# A two-helix minibinder against single-stranded DNA-binding protein

The starting design was a 76-residue minibinder that laid two helices across the strands and adjoining loops of its target, single-stranded DNA-binding protein. Every statement about binding here rests on a prediction, and the structures too were computed, not measured.

Target sequence: MNEIILIGRLTRDPELRYLPNTGTPVATFTLAVNRDYKDKEGNVQADFIPVEVMGKVADFVMNYITKGRLVAIKGSIRIDRYIKDDENRTFTKVSAKSVQALDSNKNKPQTEVPQEFQAIDDDEIPF

Starting binder: SDREDVRQEAQAVRRFVASLRHQMRDMRRQIREAKREGSARARRLIRNRRPALAMYQENHGAATRWLRRYDRAMAQ

The predicted pose of the binder on its target:
């Protein structure tokens, strides 16, 4: 059994990539997860956990999840192994199958007046 | 499957809220004790704790509101 649930905040906006063989969208982000204890100066420590989502979940993340959002994710730990500079290396990530936004549009990068509403109102368009 | 995953996430969010309540209580106690002490070290502790307490309060509020929406949706 390999199941993990994490709750934390995104450190930056997600990045989108596509698998070369299938074209499946892959979104990646780093989740800051606070530890339950403080250091000797009383500061809260955080772990920075790489997270990857694929397919429809990646589309959701790219459309709705931005830097600073508080999310709950569920998935599994994956350890990728690779060779760099003739050395064996590992990369630990969480492959998430679900993502829940726990907060509203916090930390939205909106620094100007709101965009004018130009969307079509379904009630006012007969088609 | 998707409903089961959201249910498990909701259980984790409940535990997260409980943990945040504990940490906020402990931090508020530490701030009260530091205020009574009044030393330069105590003033530094208070200055460092207030941003963390605000973060815990914000996370607690967001998670609590999400749970209330989830609970209403499940009662439908």
């Amino acid at each position: 059994m390999n199941e993990i649930i994490l709750i934390g905040r995104l450190t930056r906006d997600p990045e989108l990539r596509y698998l070369p063989n299938t074209g499946t969208p892959v979104a990646t982000f780093t989740l800051a997860v606070n530890r339950d204890y403080k250091d000797k100066e009383g500061n809260v420590q955080a772990d920075f956990i790489p997270v990857e989502v694929m397919g429809k979940v990646a589309d959701f993340v790219m459309n709705y999840i931005t830097k600073g959002r508080l999310v709950a994710i569920k998935g599994s730990i994956r350890i990728d192994r690779y060779i760099k500079d003739d050395e064996n290396r590992t990369f630990t990530k969480v492959s998430a199958k679900s993502v829940q936004a726990l907060d509203s549009n916090k930390n939205k990068p909106q620094t100007e007046v709101p965009q004018e509403f130009q969307a079509i109102d379904d009630d006012e368009i007969p088609f | 499957s998707d409903r089961e995953d959201v249910r498990q996430e909701a259980q984790a969010v409940r535990r997260f809220v409980a943990s945040l309540r504990h940490q906020m209580r402990d931090m508020r106690r530490q701030i009260r004790e530091a205020k009574r002490e009044g030393s330069a070290r105590a003033r530094r502790l208070i200055r460092n704790r207030r941003p963390a307490l605000a973060m815990y309060q914000e996370n607690h509020g967001a998670a609590t509101r999400w749970l209330r929406r989830y609970d209403r949706a499940m009662a439908q």

On binder helix 1, Asp5, Gln8 and Glu9 gathered around target Lys74, while Ala12, Val13 and Phe16 covered a hydrophobic patch formed by target Ile5, Ile7 and Leu102. On helix 2, Trp66 rested against target Gln100 and Leu102, Asn59 hydrogen-bonded to target Arg9, and Arg49 reached the backbone of a target loop at Glu41 and Gly42. Each design was built on and compared with the best one so far, called the reference.

## 1. Threonine in place of Met27

In the variant with threonine in place of Met27, the predicted interaction with the target was strengthened. Both side chains, on helix 1, only grazed target Lys38. Elsewhere, binder Arg49 lost its hydrogen bond to the backbone of target Glu41 and came near the like charge of Lys38, so the contacts did not explain the gain. This design became the reference.

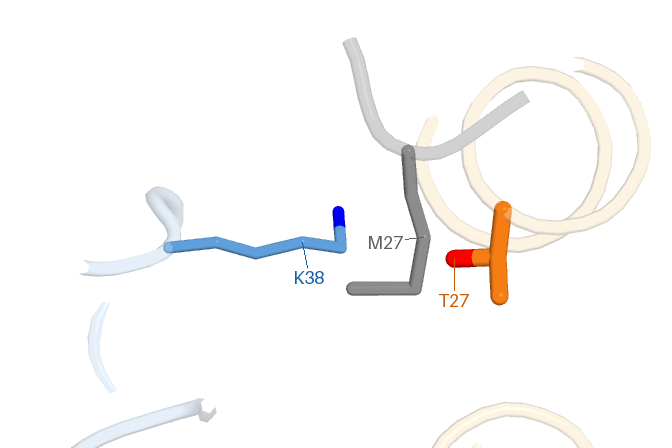
Threonine (orange) in place of binder Met27 (gray), with target Lys38 in blue. Throughout, dashed lines are the polar contacts of just the one model drawn; only those that persist from model to model count as bonds in the text.

## 2. Isoleucine in place of Phe16

The form of the binder with isoleucine in place of Phe16 was predicted to grip the target far less tightly. The helix 1 phenylalanine had lain against target Ile7, whereas the variant could not be placed on the target with confidence. A shorter side chain that branches next to the backbone may have been unable to cover that strand residue. Phe16 was retained.

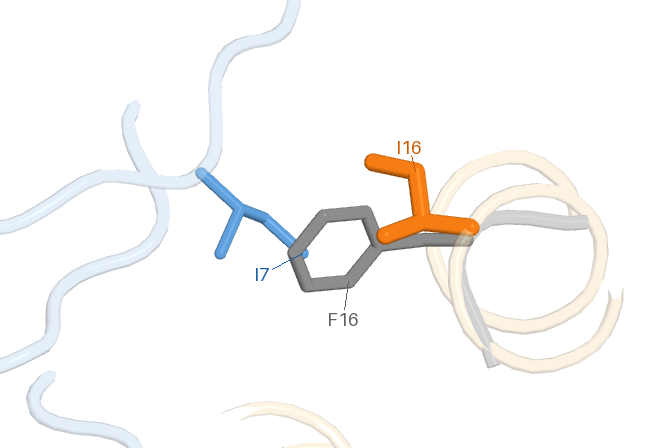
Isoleucine in place of Phe16, with target Ile7 and the old binder laid onto the new pose.

## 3. Histidine in place of Asp2, isoleucine in place of Glu9

With histidine in place of Asp2 and isoleucine in place of Glu9, the modelled grip on the target tightened greatly. Near the start of helix 1, Asp2 had made no steady contact, and His2 merely brushed target Ser98, Gln100, Ile125 and Phe127. Glu9 had leaned on target Lys74 and hydrogen-bonded to Ser98, while Ile9 settled against target Ala72, Lys74 and Gln100.

A hydrophobic side chain plausibly suited the alanine and the carbon stems of its neighbors better than a carboxylate, which is costly to withdraw from water. Neither swap was tested alone, however, so the credit could not be divided. Both joined Thr27 in the new reference.

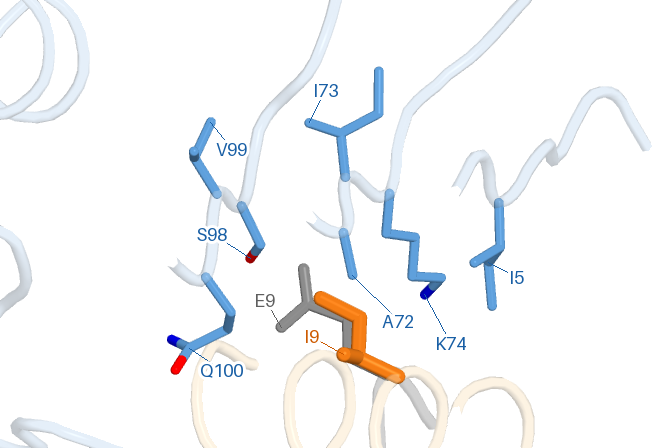
Isoleucine in place of Glu9, among target residues including Ala72, Lys74, Ser98 and Gln100.

## 4. Leucine in place of Asn48, methionine in place of Arg69

Leucine in place of Asn48, together with methionine in place of Arg69, seemed not to matter for predicted binding. On helix 2, both residues at position 48 only skimmed the target loop around Glu41 and Asn43. Arg69 had rested on Phe127 at the end of the target's tail, and Met69 met target Pro114 instead, perhaps an even trade. The reference was unchanged.

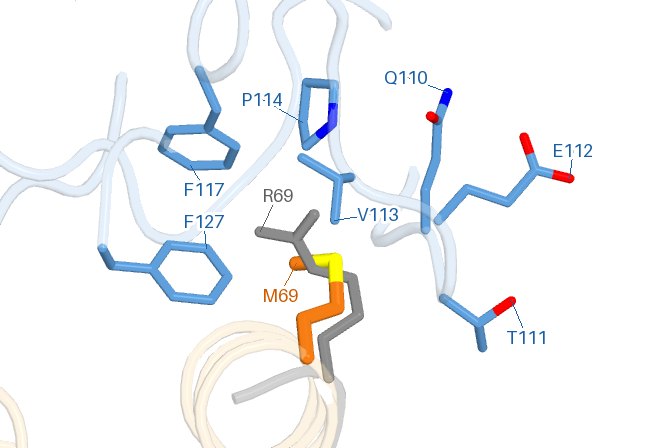
Methionine in place of Arg69, with target residues including Pro114, Phe117 and Phe127.

## 5. Aspartate in place of Tyr56

In the variant with aspartate in place of Tyr56, the computed interaction was essentially preserved. In the reference, this helix 2 tyrosine made only glancing contact with target Lys38 and Val44, and the aspartate found no steady partner. Binder Arg49 gained hydrogen bonds to target Glu41 and Asn43, while binder Gln8 and Met55 lost some packing. The ring appeared dispensable, but the swap was not kept.

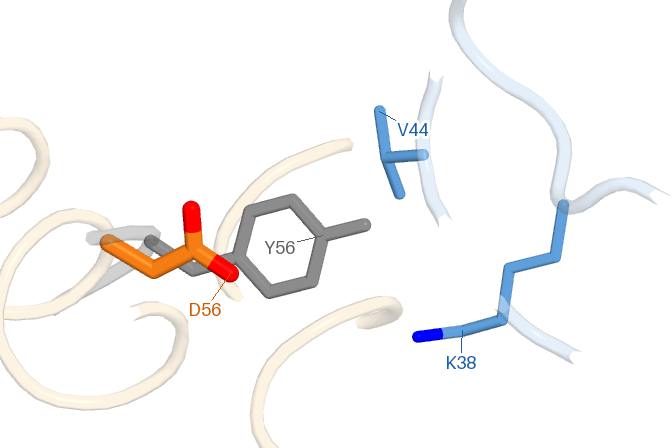
Aspartate in place of Tyr56, with target Lys38 and Val44.

## 6. Lysine in place of Gln8, asparagine in place of Glu58

The form with lysine in place of Gln8 and asparagine in place of Glu58 was predicted to grip about as tightly as the reference. Gln8 had hydrogen-bonded to target Lys74. Lys8 instead formed a salt bridge with target Glu3, but sat against the like charge of Lys74. On helix 2, Asn58 gave up the salt bridge that Glu58 made with target Arg9. Gains and losses may have cancelled, and neither swap was carried forward.

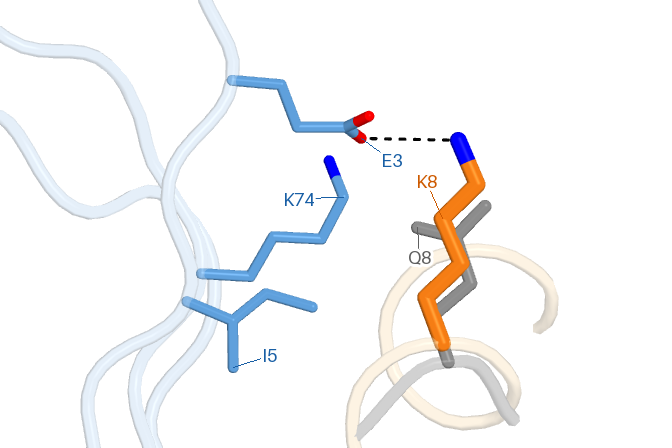
Lysine in place of Gln8, with target Glu3, Ile5 and Lys74.

## 7. Tyrosine in place of Asp5, valine in place of Ile9

With tyrosine in place of Asp5 and valine in place of Ile9, the predicted grip loosened. Tyr5 lay against target Lys74, Lys97 and Ser98, but lacked the aspartate's salt bridge to Lys74 and hydrogen bond to Ser98. Valine, one carbon smaller than isoleucine, still reached target Gln100 but no longer Ala72 or Lys74. Either loss could have been responsible, and the reference stood.

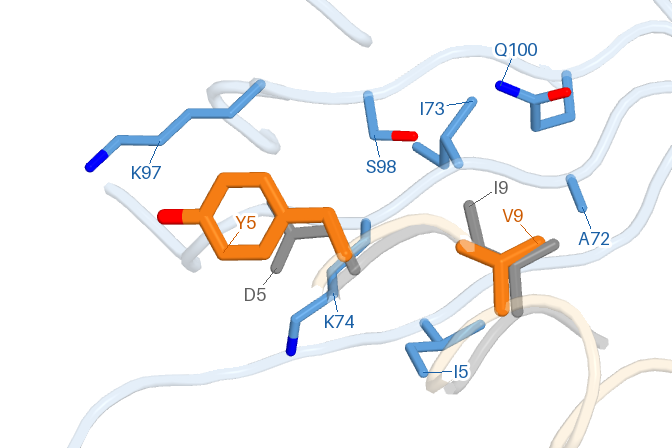
Valine in place of Ile9 and tyrosine in place of Asp5, with target residues including Ala72, Lys74, Lys97, Ser98 and Gln100.

## 8. Leucine in place of Phe16, glutamate in place of Ala62

Leucine in place of Phe16, paired with glutamate in place of Ala62, appeared to make little difference to computed binding. Leu16 maintained the packing on target Ile7, which suggested that an aromatic ring was not essential. Leucine branches farther from the backbone than isoleucine and fits a helix more readily, which may explain their different results. On helix 2, Glu62 added salt bridges to target Arg9 and Lys106, but brought a negative charge against target Asp103, where the alanine had rested. Both swaps were set aside.

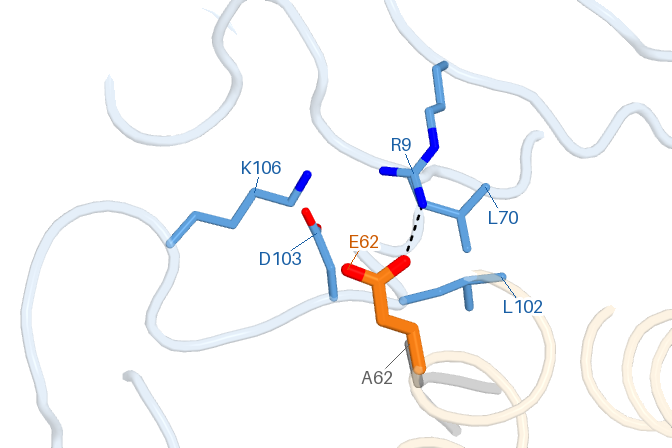
Glutamate in place of Ala62, with target residues including Arg9, Asp103 and Lys106.

## 9. Glutamine in place of Glu58, alanine in place of Arg69

In the variant with glutamine in place of Glu58 and alanine in place of Arg69, the modelled interaction was largely preserved. The salt bridge to target Arg9 again dwindled to a faint contact, and position 69 exchanged target Phe127 for Phe117. Neither charged binder residue seemed to be a main anchor. The reference remained as it was.

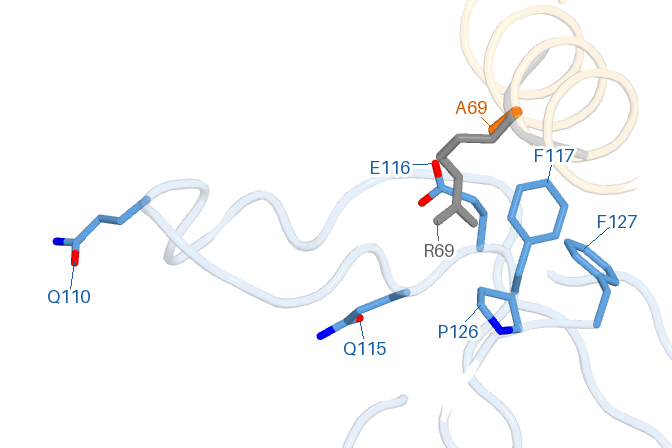
Alanine in place of Arg69, with target residues including Phe117 and Phe127.

## 10. Tyrosine in place of Ala12, lysine in place of Asn59

The form with tyrosine in place of Ala12 and lysine in place of Asn59 was predicted to grip far less tightly. Ala12 had fitted against target Ile5, and Asn59 had hydrogen-bonded to target Arg9 while resting on Leu70. No reliable bound arrangement emerged for the variant. Tyrosine may have been too bulky for the alanine's space, or lysine may have been repelled by Arg9, but this design could not separate the two. Neither swap was kept.

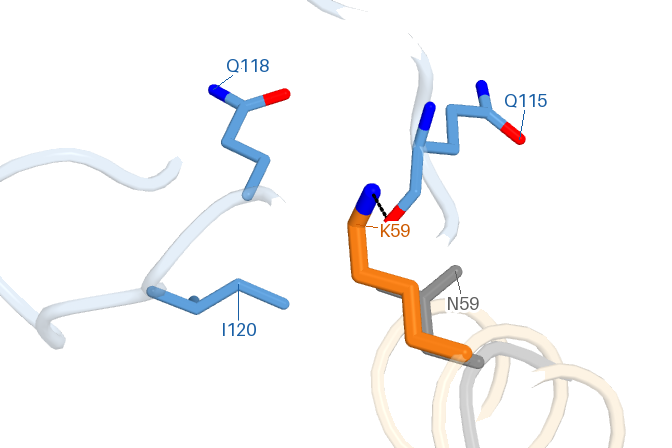
Lysine in place of Asn59, with target Gln115, Gln118 and Ile120 and the old binder laid onto the new pose.

## 11. Asparagine in place of Asp5, tyrosine in place of Trp66

With asparagine in place of Asp5 and tyrosine in place of Trp66, the computed grip neither tightened nor loosened appreciably. Asn5 lacked the salt bridge but hydrogen-bonded to target Lys74 and Ser98, so polar pairing may have mattered more than charge. Tyr66 covered target Gln100, Leu102 and Phe127 as the tryptophan had, and added a hydrogen bond to Gln100. The reference kept Asp5 and Trp66.

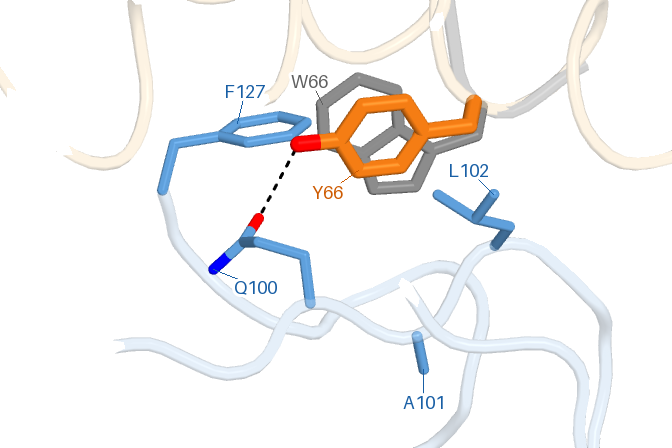
Tyrosine in place of Trp66, with target Gln100, Ala101, Leu102 and Phe127.

## 12. Tyrosine in place of Phe16

Tyrosine in place of Phe16 seemed not to matter for predicted binding. Its ring lay on target Ile7 as before, and the hydroxyl gained no hydrogen bond to the target. Phenylalanine, leucine and tyrosine all lack isoleucine's branch beside the backbone, consistent with a preference for shape and reach at this position. The swap was not adopted.

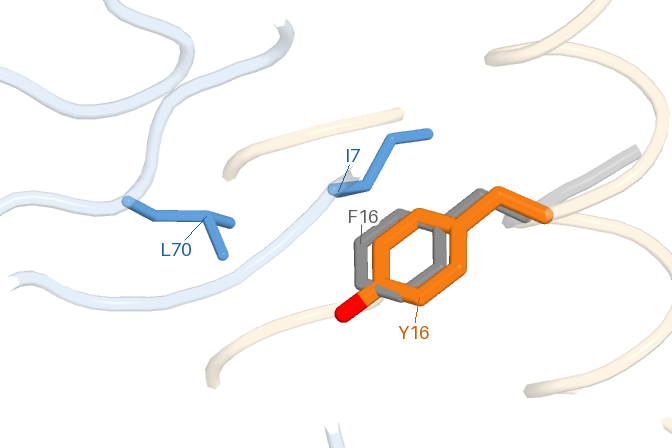
Tyrosine in place of Phe16, with target Ile7 and Leu70.

## 13. Phenylalanine in place of Ile9, tyrosine in place of Glu58

In the variant with phenylalanine in place of Ile9 and tyrosine in place of Glu58, the predicted interaction was greatly weakened. Phe9 kept the isoleucine's partners and also reached target Ile5, Ile73 and Ser98. However, binder Asp5, Val6 and Ala12 lost their packing on target Lys74, Gln100 and Ile5, respectively, as though the ring had propped helix 1 away from the surface.

Tyr58 replaced the salt bridge with packing on target Arg9, Pro109 and Phe117. Other designs had tolerated losing that bridge, which pointed toward Phe9, although a cost from the bulky tyrosine could not be excluded. Both swaps were dropped.

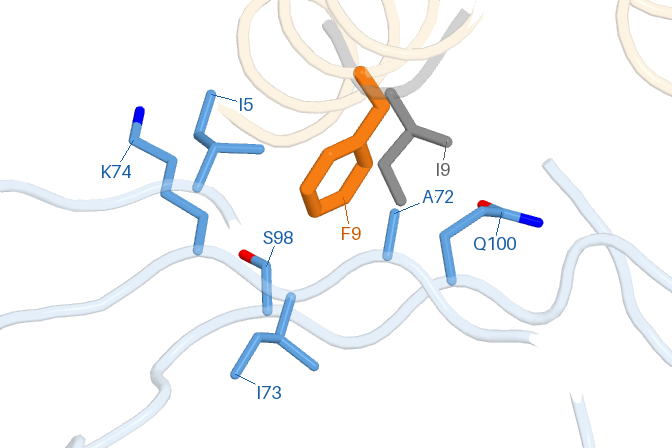
Phenylalanine in place of Ile9, with target Ile5, Ala72, Ile73, Lys74, Ser98 and Gln100.

## 14. Aspartate in place of Glu58

The form with aspartate in place of Glu58 was modelled as gripping about as tightly as the reference. The shorter acid only brushed target Arg9 and Lys106, and several contacts with the target's tail shifted. As a lone swap, it gave the clearest indication that the salt bridge to Arg9 contributed little. Glu58 stayed in the reference.

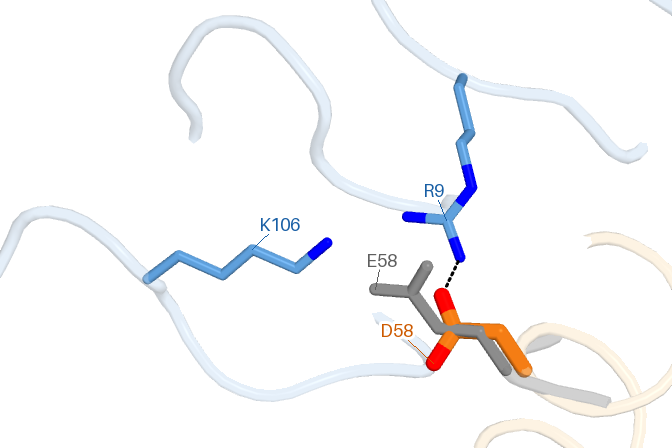
Aspartate in place of Glu58, with target Arg9 and Lys106.

## 15. Tyrosine in place of His2, isoleucine in place of Gln23

With tyrosine in place of His2 and isoleucine in place of Gln23, the predicted grip held about steady. Where histidine had made only light contact, Tyr2 hydrogen-bonded to target Gln100 and the backbone of Gln118, and lay along target Gln118 to Ile120. Farther along helix 1, Ile23 could not make the glutamine's hydrogen bond to the backbone of target Asp36. That loss, with reduced packing on target Phe127, may have offset the new contacts. Neither swap was retained.

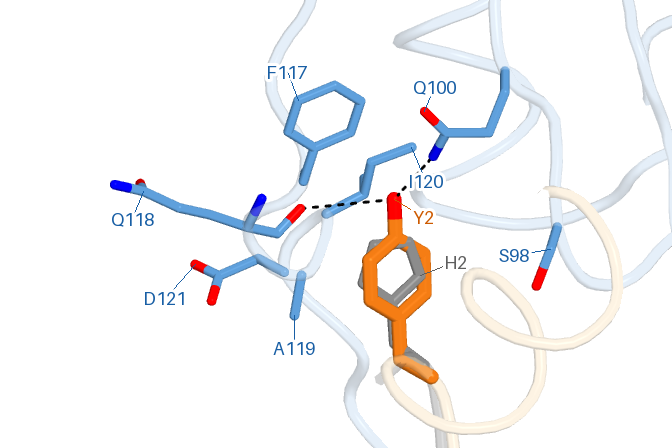
Tyrosine in place of His2, with target residues including Gln100, Gln118, Ala119 and Ile120.

## 16. Arginine in place of Ile9, tyrosine in place of Gln23

Arginine in place of Ile9, combined with tyrosine in place of Gln23, seemed to hurt predicted binding severely. The variant had no dependable placement on the target, so only the old contacts offered clues. Arginine would have put a long, positive side chain beside target Lys74, in the space that isoleucine had filled. Tyrosine may also have disrupted the hydrogen bond to the backbone of target Asp36. The reference was left unchanged.

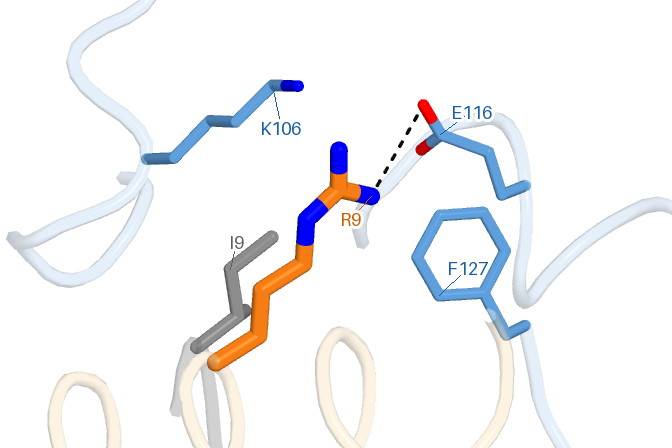
Arginine in place of Ile9, with target Lys106, Glu116 and Phe127 and the old binder laid onto the new pose.

## The best design and what the target favored

Design 3 was the best overall. It carried His2, Ile9 and Thr27, had a confidently modelled interface, and was predicted to bind far better than the starting design. In this complex, binder Thr27 hydrogen-bonded to target Lys38.

Final binder: SHREDVRQIAQAVRRFVASLRHQMRDTRRQIREAKREGSARARRLIRNRRPALAMYQENHGAATRWLRRYDRAMAQ

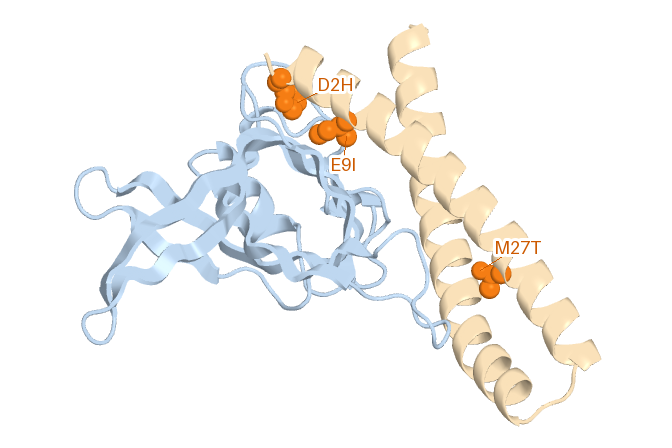
The whole final complex, with the target in pale blue, the binder in pale orange and the side chains that differ from the start as orange spheres.

The predictions favored a close hydrophobic fit between binder helix 1 and the target's strands. The best designs had isoleucine at position 9, against target Ala72, Lys74 and Gln100. Those with a smaller, aromatic or charged residue there fared worse, though always alongside a second difference. Position 16 covered target Ile7 with phenylalanine, tyrosine or leucine, and on helix 2, either tryptophan or tyrosine at position 66 covered target Gln100 and Leu102.

Around this core, the predictions favored a short hydrogen-bonding residue at binder position 5, facing target Lys74 and Ser98, and threonine over methionine at position 27. They also supported keeping the small Ala12 and the neutral, polar Asn59, which were changed only together. Binder positions 8, 48, 56, 62 and 69 tolerated the swaps tried, position 58 did not need its salt bridge, and new contacts with the target's tail brought no predicted gain. The features to avoid were isoleucine at position 16 and, by inference from paired swaps, extra bulk at positions 9 and 12 and positive charge at positions 9 and 59.